# Side-chain requirements for a minibinder against a Bradyrhizobium DUF6197 protein

The site considered here mixes small nonpolar side chains and exposed loop backbone with charges of both signs. A binder must cover the nonpolar surface while finding partners for the polar groups it takes out of water. The target is a DUF6197 family protein from Bradyrhizobium sp. SZCCHNS3053, possibly a single domain of it, and the binder is a helical miniprotein of 77 residues. All structures and binding changes described are model predictions, not observations.

Target sequence: MRKISELLTDARAIIEDKSHWTQEAHARRANGDAVFADDPGAVCFCADGAMRRAAGTTTNAKTGKLIHDDADSQYMSARNYMHVAALRVSGRAAYMGINDGDFDVPGMDPHTAILAVFSAAIDRAKSAEEIGFNGPGSA

Starting binder: MLSEEQKEFVRDQVRDYLAVAAEDDDPEEILSSEIQRQFLRQLVEDGFAPEIAQAMEDFFKSLQARGPAAIEELLRE

Folding the sequences together gives this model.
Amino acid sequence: MRKISELLTDARAIIEDKSHWTQEAHARRANGDAVFADDPGAVCFCADGAMRRAAGTTTNAKTGKLIHDDADSQYMSARNYMHVAALRVSGRAAYMGINDGDFDVPGMDPHTAILAVFSAAIDRAKSAEEIGFNGPGSA
Amino acid sequence: MLSEEQKEFVRDQVRDYLAVAAEDDDPEEILSSEIQRQFLRQLVEDGFAPEIAQAMEDFFKSLQARGPAAIEELLRE
Repeated sequence: MRKISELLTDARAIIEDKSHWTQEAHARRANGDAVFADDPGAVCFCADGAMRRAAGTTTNAKTGKLIHDDADSQYMSARNYMHVAALRVSGRAAYMGINDGDFDVPGMDPHTAILAVFSAAIDRAKSAEEIGFNGPGSA
Repeated sequence: MLSEEQKEFVRDQVRDYLAVAAEDDDPEEILSSEIQRQFLRQLVEDGFAPEIAQAMEDFFKSLQARGPAAIEELLRE
């Protein structure tokens, strides 16, 4: 099973190129249509969509909700790291508000800001993996 | 026995989780059993060592015993 820091790194990589990044939708096809992150035609993603895609989540087409499996659990963990990171970068935990430009992050456009949030989340996840996954006496 | 680094990590993790929760909930709701159960479930799913998860639970319980003012003091750090 992939580490959460690796999942976050993969998600960040999906949207590092601005042409693969979007706002106001989990993902979009080339024609701009909003689609679920697991849509085979998806070519760009918001921060949340990128995490869903990188985790390999599956959307129930009937309900629009994620199927509860290991990928969903990993996505939820990554999402929690993003909330904490957003709070530290912007003063607000709502990383999708950063992604969509709902409020300003001084000195950064939304794309730059959300990449900074991902970087902070990755660092925090790596710290958790080094410190929090080992019992007493582990190095 | 947890190292000093592990103890500090436990405190920081709980503080950060509560800081996120404080955006939507007041101190009494943050100390609810529901918020505690959600936090602990995530730790198990994230792969935290049982001793680390137990220490986080113990710290959360200590905050519950001290009440809302303890949350306010913790978040001022």

Each mutant is built on the current lead, initially the starting binder, and compared with it. Mutations always refer to the binder.

## 1. E51A

Glu51, in the binder's fourth helix, rests against the target's Pro136. Shortening it is predicted to be neutral, so the lead stands. Alanine still reaches the proline, suggesting that this contact does not need the carboxylate.

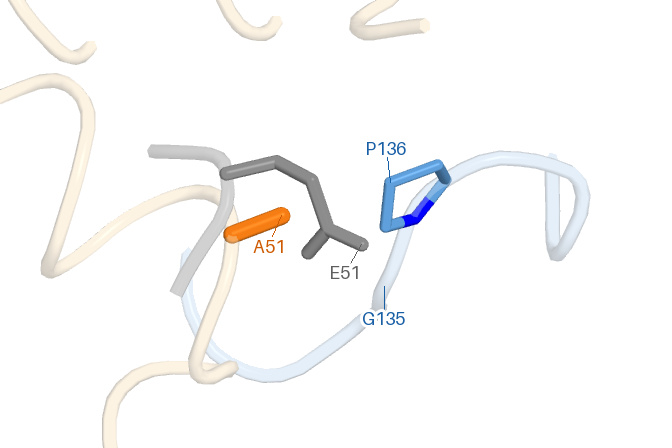
E51A near the target's Gly135 and Pro136, with the old side chain gray, the new one orange and target residues blue. Dashes in these pictures mark polar contacts in a single prediction; the text goes by what most predictions agree on, which may be fewer bonds.

## 2. E5L

In the first helix, Glu5 lies against the target's Ile131. With leucine, computed binding is essentially unchanged, and Glu5 stays. Leucine meets the same isoleucine; the nonpolar stem of glutamate may already do that job adequately.

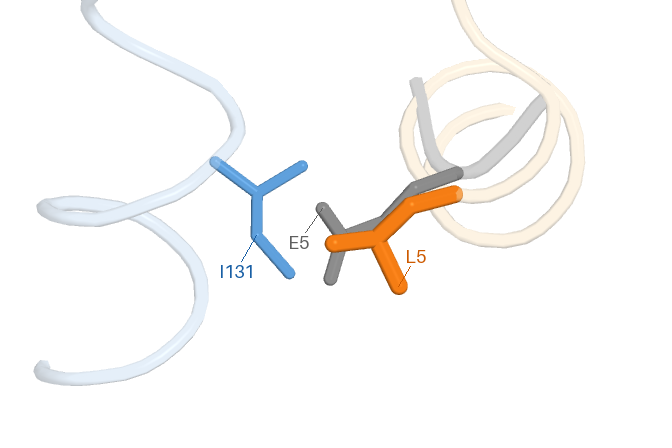
E5L beside the target's Ile131.

## 3. D46Q

Asp46, in the third helix, hydrogen-bonds to the target's Ser77. Glutamine is predicted to strengthen binding, and this mutant becomes the current lead. Gln46 contacts Ser77 and the target's Tyr81, hydrogen-bonding to the latter. Its extra reach probably helps, and a neutral amide is easier to desolvate than a carboxylate.

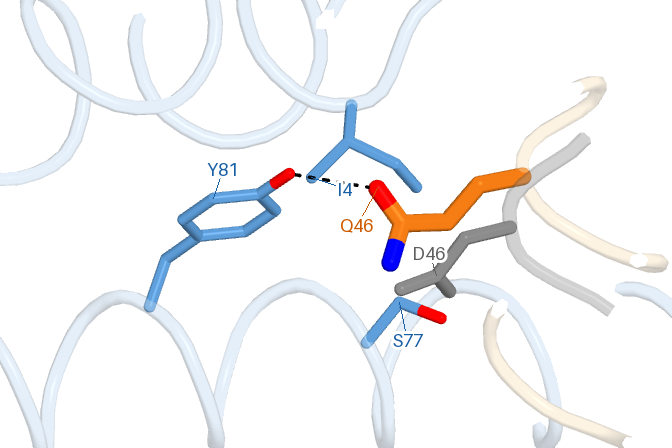
D46Q with the target's Ile4, Ser77 and Tyr81.

## 4. Q6E

Gln6, in the first helix, hydrogen-bonds to the backbone of the target's Asn134. Computed binding goes down sharply, and the mutation is dropped. The model no longer places the binder reliably. Glutamate has nearly the same shape but lacks the amide's donor group, so it plausibly leaves a backbone carbonyl facing a negative charge.

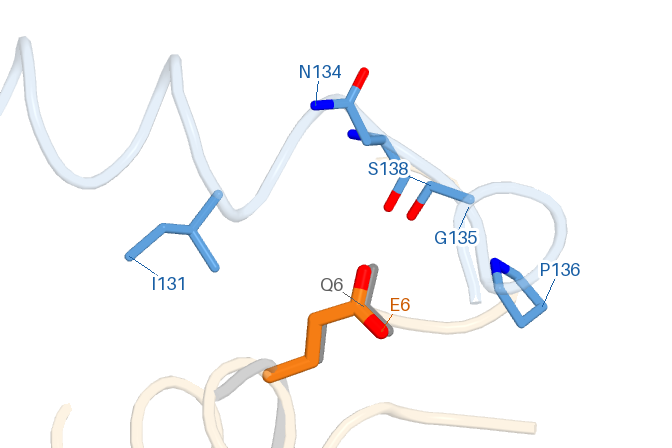
Q6E, laid onto the earlier design's pose, near the target's Asn134, Gly135 and Pro136.

## 5. A49K

Ala49, in the loop before the fourth helix, forms a backbone-to-backbone hydrogen bond with the target's Gly132 and touches its Asn134. Lysine is predicted to impair binding and is not kept. The binding mode becomes uncertain, leaving no contacts to interpret, though a charge may be costly so near paired backbones.

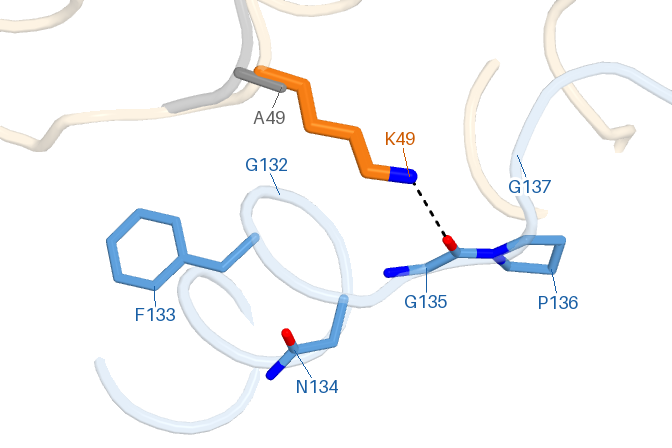
A49K alongside the target's Gly132 to Gly137.

## 6. F9L

Phe9, in the first helix, covers the target's Ala128, Ile131 and Gly132. Leucine is predicted to improve binding and joins D46Q in the current lead. It retains Ala128 and Ile131 but leaves Gly132. Elsewhere, the binder's Gln13 gains a hydrogen bond to the target's Tyr81, its Glu45 approaches the target's like-charged Asp70, and its Asp16 loses a salt bridge to the target's Arg88. The smaller side chain may let the helix settle more favorably overall.

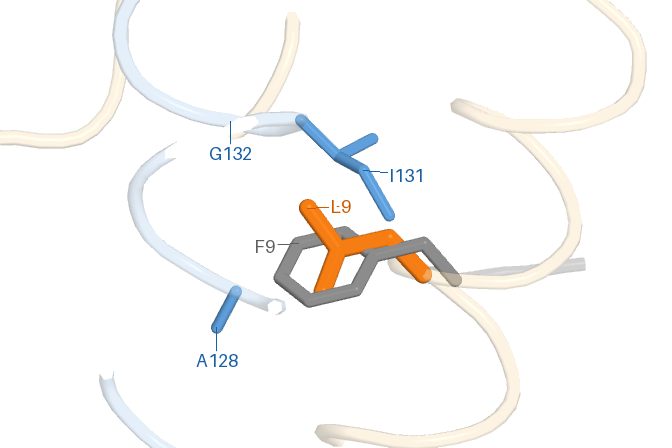
F9L with the target's Ala128, Ile131 and Gly132.

## 7. I52L

Ile52, in the fourth helix, sits against the target's Gly132. The swap is predicted to be strongly deleterious, so isoleucine remains. No dependable complex emerges. Because the two residues are isomers, shape is the likely cause: moving the branch could spoil a close fit against glycine or within the binder itself.

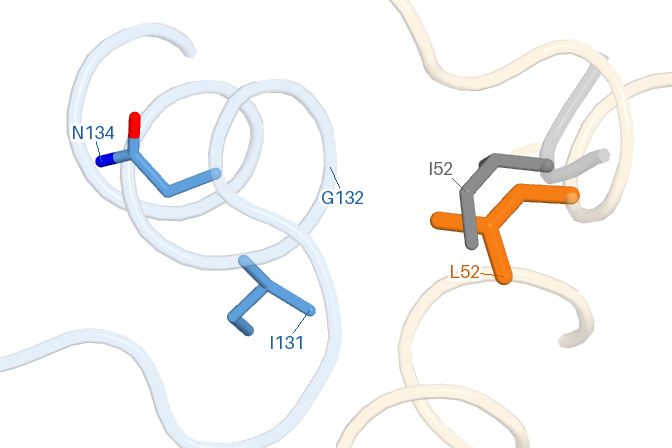
I52L near the target's Ile131, Gly132 and Asn134.

## 8. S3T

Ser3, in the binder's N-terminal loop, makes no persistent contact with the target. Threonine is predicted to be neutral and is not adopted. It also stays clear of the target. The salt bridge from the binder's Asp16 to the target's Arg88 returns, suggesting that this pairing matters little.

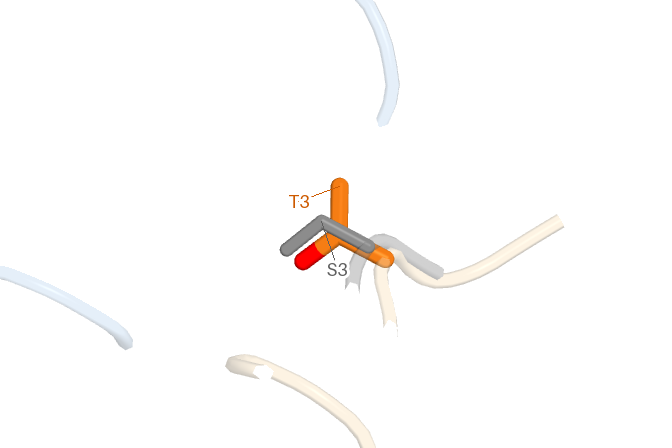
S3T, with no target residue close enough to be drawn.

## 9. A49G

This mutation removes the methyl group of Ala49, the loop residue that pairs with the target's Gly132 and touches Asn134. Computed binding goes down, and alanine stays. The backbone hydrogen bond survives, while the Asn134 contact disappears. A more flexible loop may be costlier to hold in place.

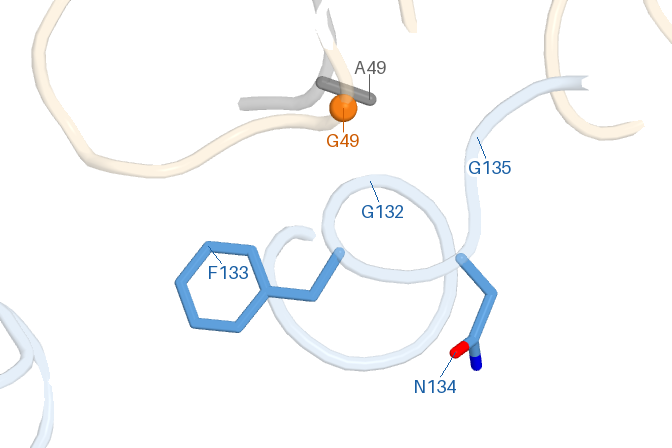
A49G beside the target's Gly132, Phe133, Asn134 and Gly135.

## 10. E23R

Glu23, in the first helix, leans on the target's Ala93. Reversing its charge is predicted to weaken binding greatly, and the lead is unchanged. The binder's position becomes doubtful. Repulsion from the target's neighboring Arg92 is a reasonable explanation.

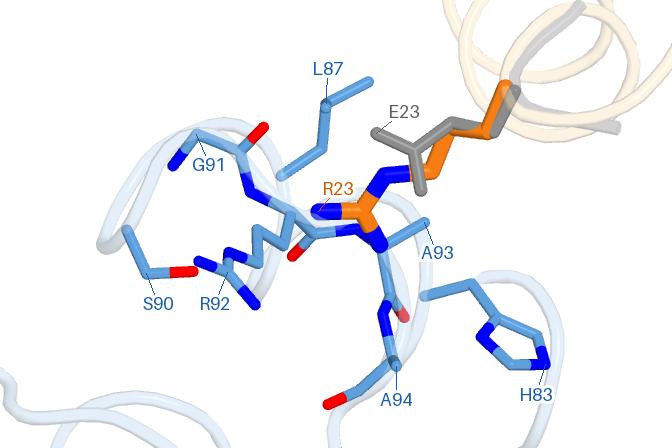
E23R, laid onto the earlier design's pose, near the target's His83, Arg92 and Ala93.

## 11. R15W

Arg15, also in the first helix, has no lasting target contact in the current lead. With tryptophan, computed binding goes down steeply, so arginine is retained. The model finds no convincing arrangement, and the contacts do not explain why. A bulky aromatic ring might disturb the binder's own surface.

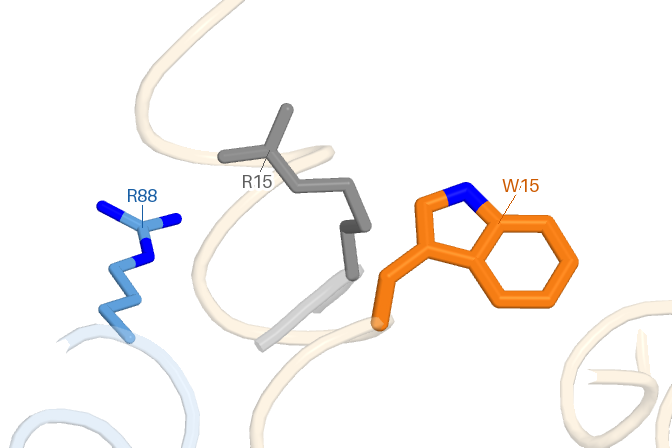
R15W near the target's Arg88.

## 12. L9G

Leu9 covers the target's Ala128 and Ile131. Glycine is predicted to be deleterious, and leucine stays. Gly9 only grazes the target's Ile131 and Phe133, and the binder shifts: its Leu2 leaves the target's Pro136, and its Gln6 trades the backbone of Asn134 for that of Ile131. Other polar contacts form, but apparently cannot offset the lost nonpolar bulk and a probably less stable helix.

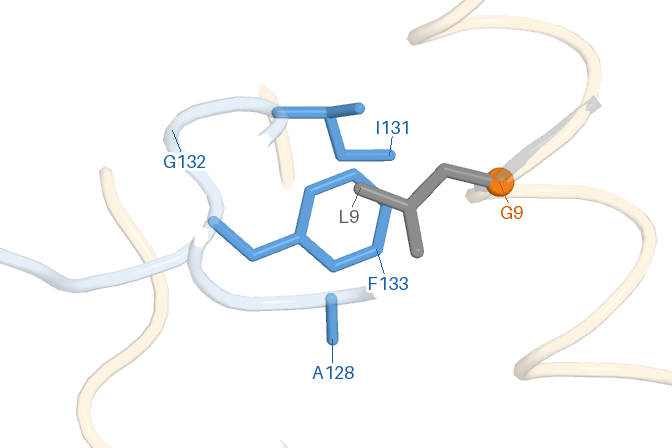
L9G with the target's Ala128, Ile131, Gly132 and Phe133.

## 13. V44G

Val44, in the third helix, only brushes the target's Met1. Glycine is predicted to be beneficial and is carried into the current lead. Gly44 has no regular target contact, but the binder's Arg41 now lies against the target's Met76. The benefit may be indirect, arising from a small adjustment of the helix.

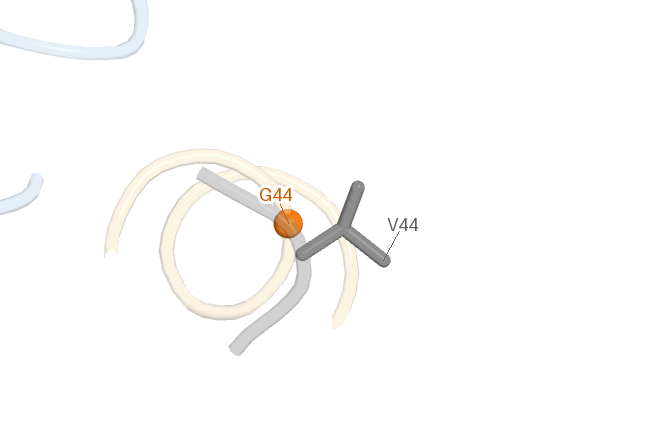
V44G, with no target residue near enough to be shown.

## 14. E45D

Glu45, in the third helix, contacts the target's Ser73 and Gln74, hydrogen-bonds to Gln74 and sits near the like-charged Asp70. Aspartate is predicted to weaken binding and is set aside. Asp45 touches and hydrogen-bonds to Ser73 but loses Gln74. Although no longer close to Asp70, it probably still pays to desolvate a charge while covering less surface.

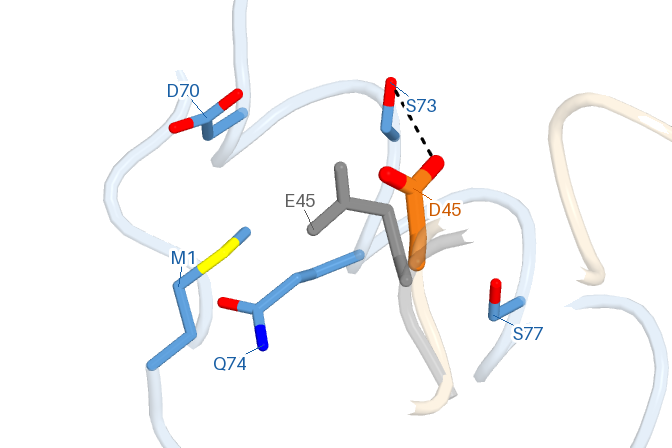
E45D with the target's Asp70, Ser73, Gln74 and Ser77.

## 15. A49Y

In the current lead, Ala49 engages the target through its backbone hydrogen bond to Gly132. Tyrosine leaves computed binding about level and is not taken forward. The bond persists, and the ring extends over the target's Asn134, Gly135 and Pro136. There is evidently room here, so size alone is unlikely to explain the lysine result.

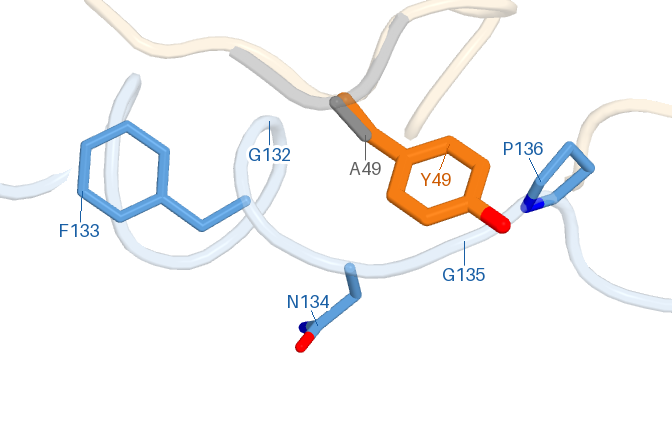
A49Y alongside the target's Gly132, Asn134, Gly135 and Pro136.

## 16. E45A

This mutation truncates Glu45, which touches the target's Ser73, hydrogen-bonds to its Gln74 and lies near its Asp70. Computed binding goes up substantially, making this mutant the current lead. Alanine contacts both Ser73 and Gln74, without the hydrogen bond or the repulsion. Together with the aspartate result, this suggests that a carboxylate here costs more than its hydrogen bond repays.

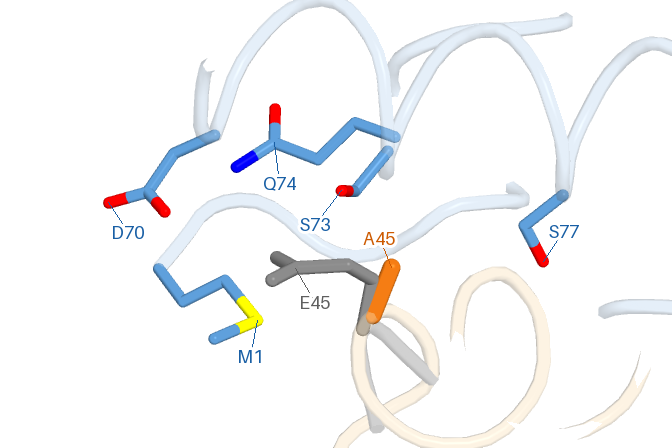
E45A with the target's Asp70, Ser73, Gln74 and Ser77.

## The resulting design and what the target favors

The best design overall is F9L+V44G+E45A+D46Q, which has a confidently modelled interface and is predicted to bind far more strongly than the starting binder.

Final binder: MLSEEQKELVRDQVRDYLAVAAEDDDPEEILSSEIQRQFLRQLGAQGFAPEIAQAMEDFFKSLQARGPAAIEELLRE

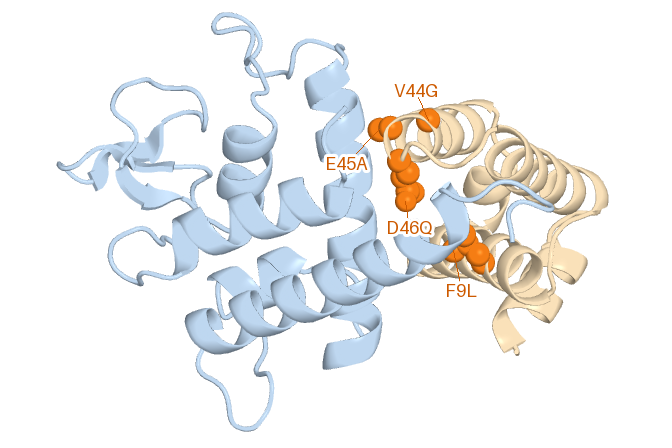
The whole final complex, with the target pale blue, the binder pale orange and side chains that differ from the start as orange spheres.

Against the target's segment from Ala128 to Pro136, the predictions favor close fit and backbone hydrogen bonding: an amide at binder position 6, leucine rather than phenylalanine or glycine at 9, isoleucine at 52, and alanine or tyrosine at 49. Along the target's helix from Ser73 to Tyr81, they favor uncharged residues, with alanine at 45, glutamine at 46 to reach Tyr81, and glycine just outside the contact at 44. The binder's Asp16 pairs with the target's Arg124 and its Val20 meets His83, Val84 and Ala93, though neither was varied.

Binder positions 3, 5 and 51 tolerate the substitutions tried. The predictions argue against carboxylates at 6, 45 and 46, lysine or glycine at 49, leucine at 52, tryptophan at 15, and replacing Glu23 with arginine beside the target's Arg92.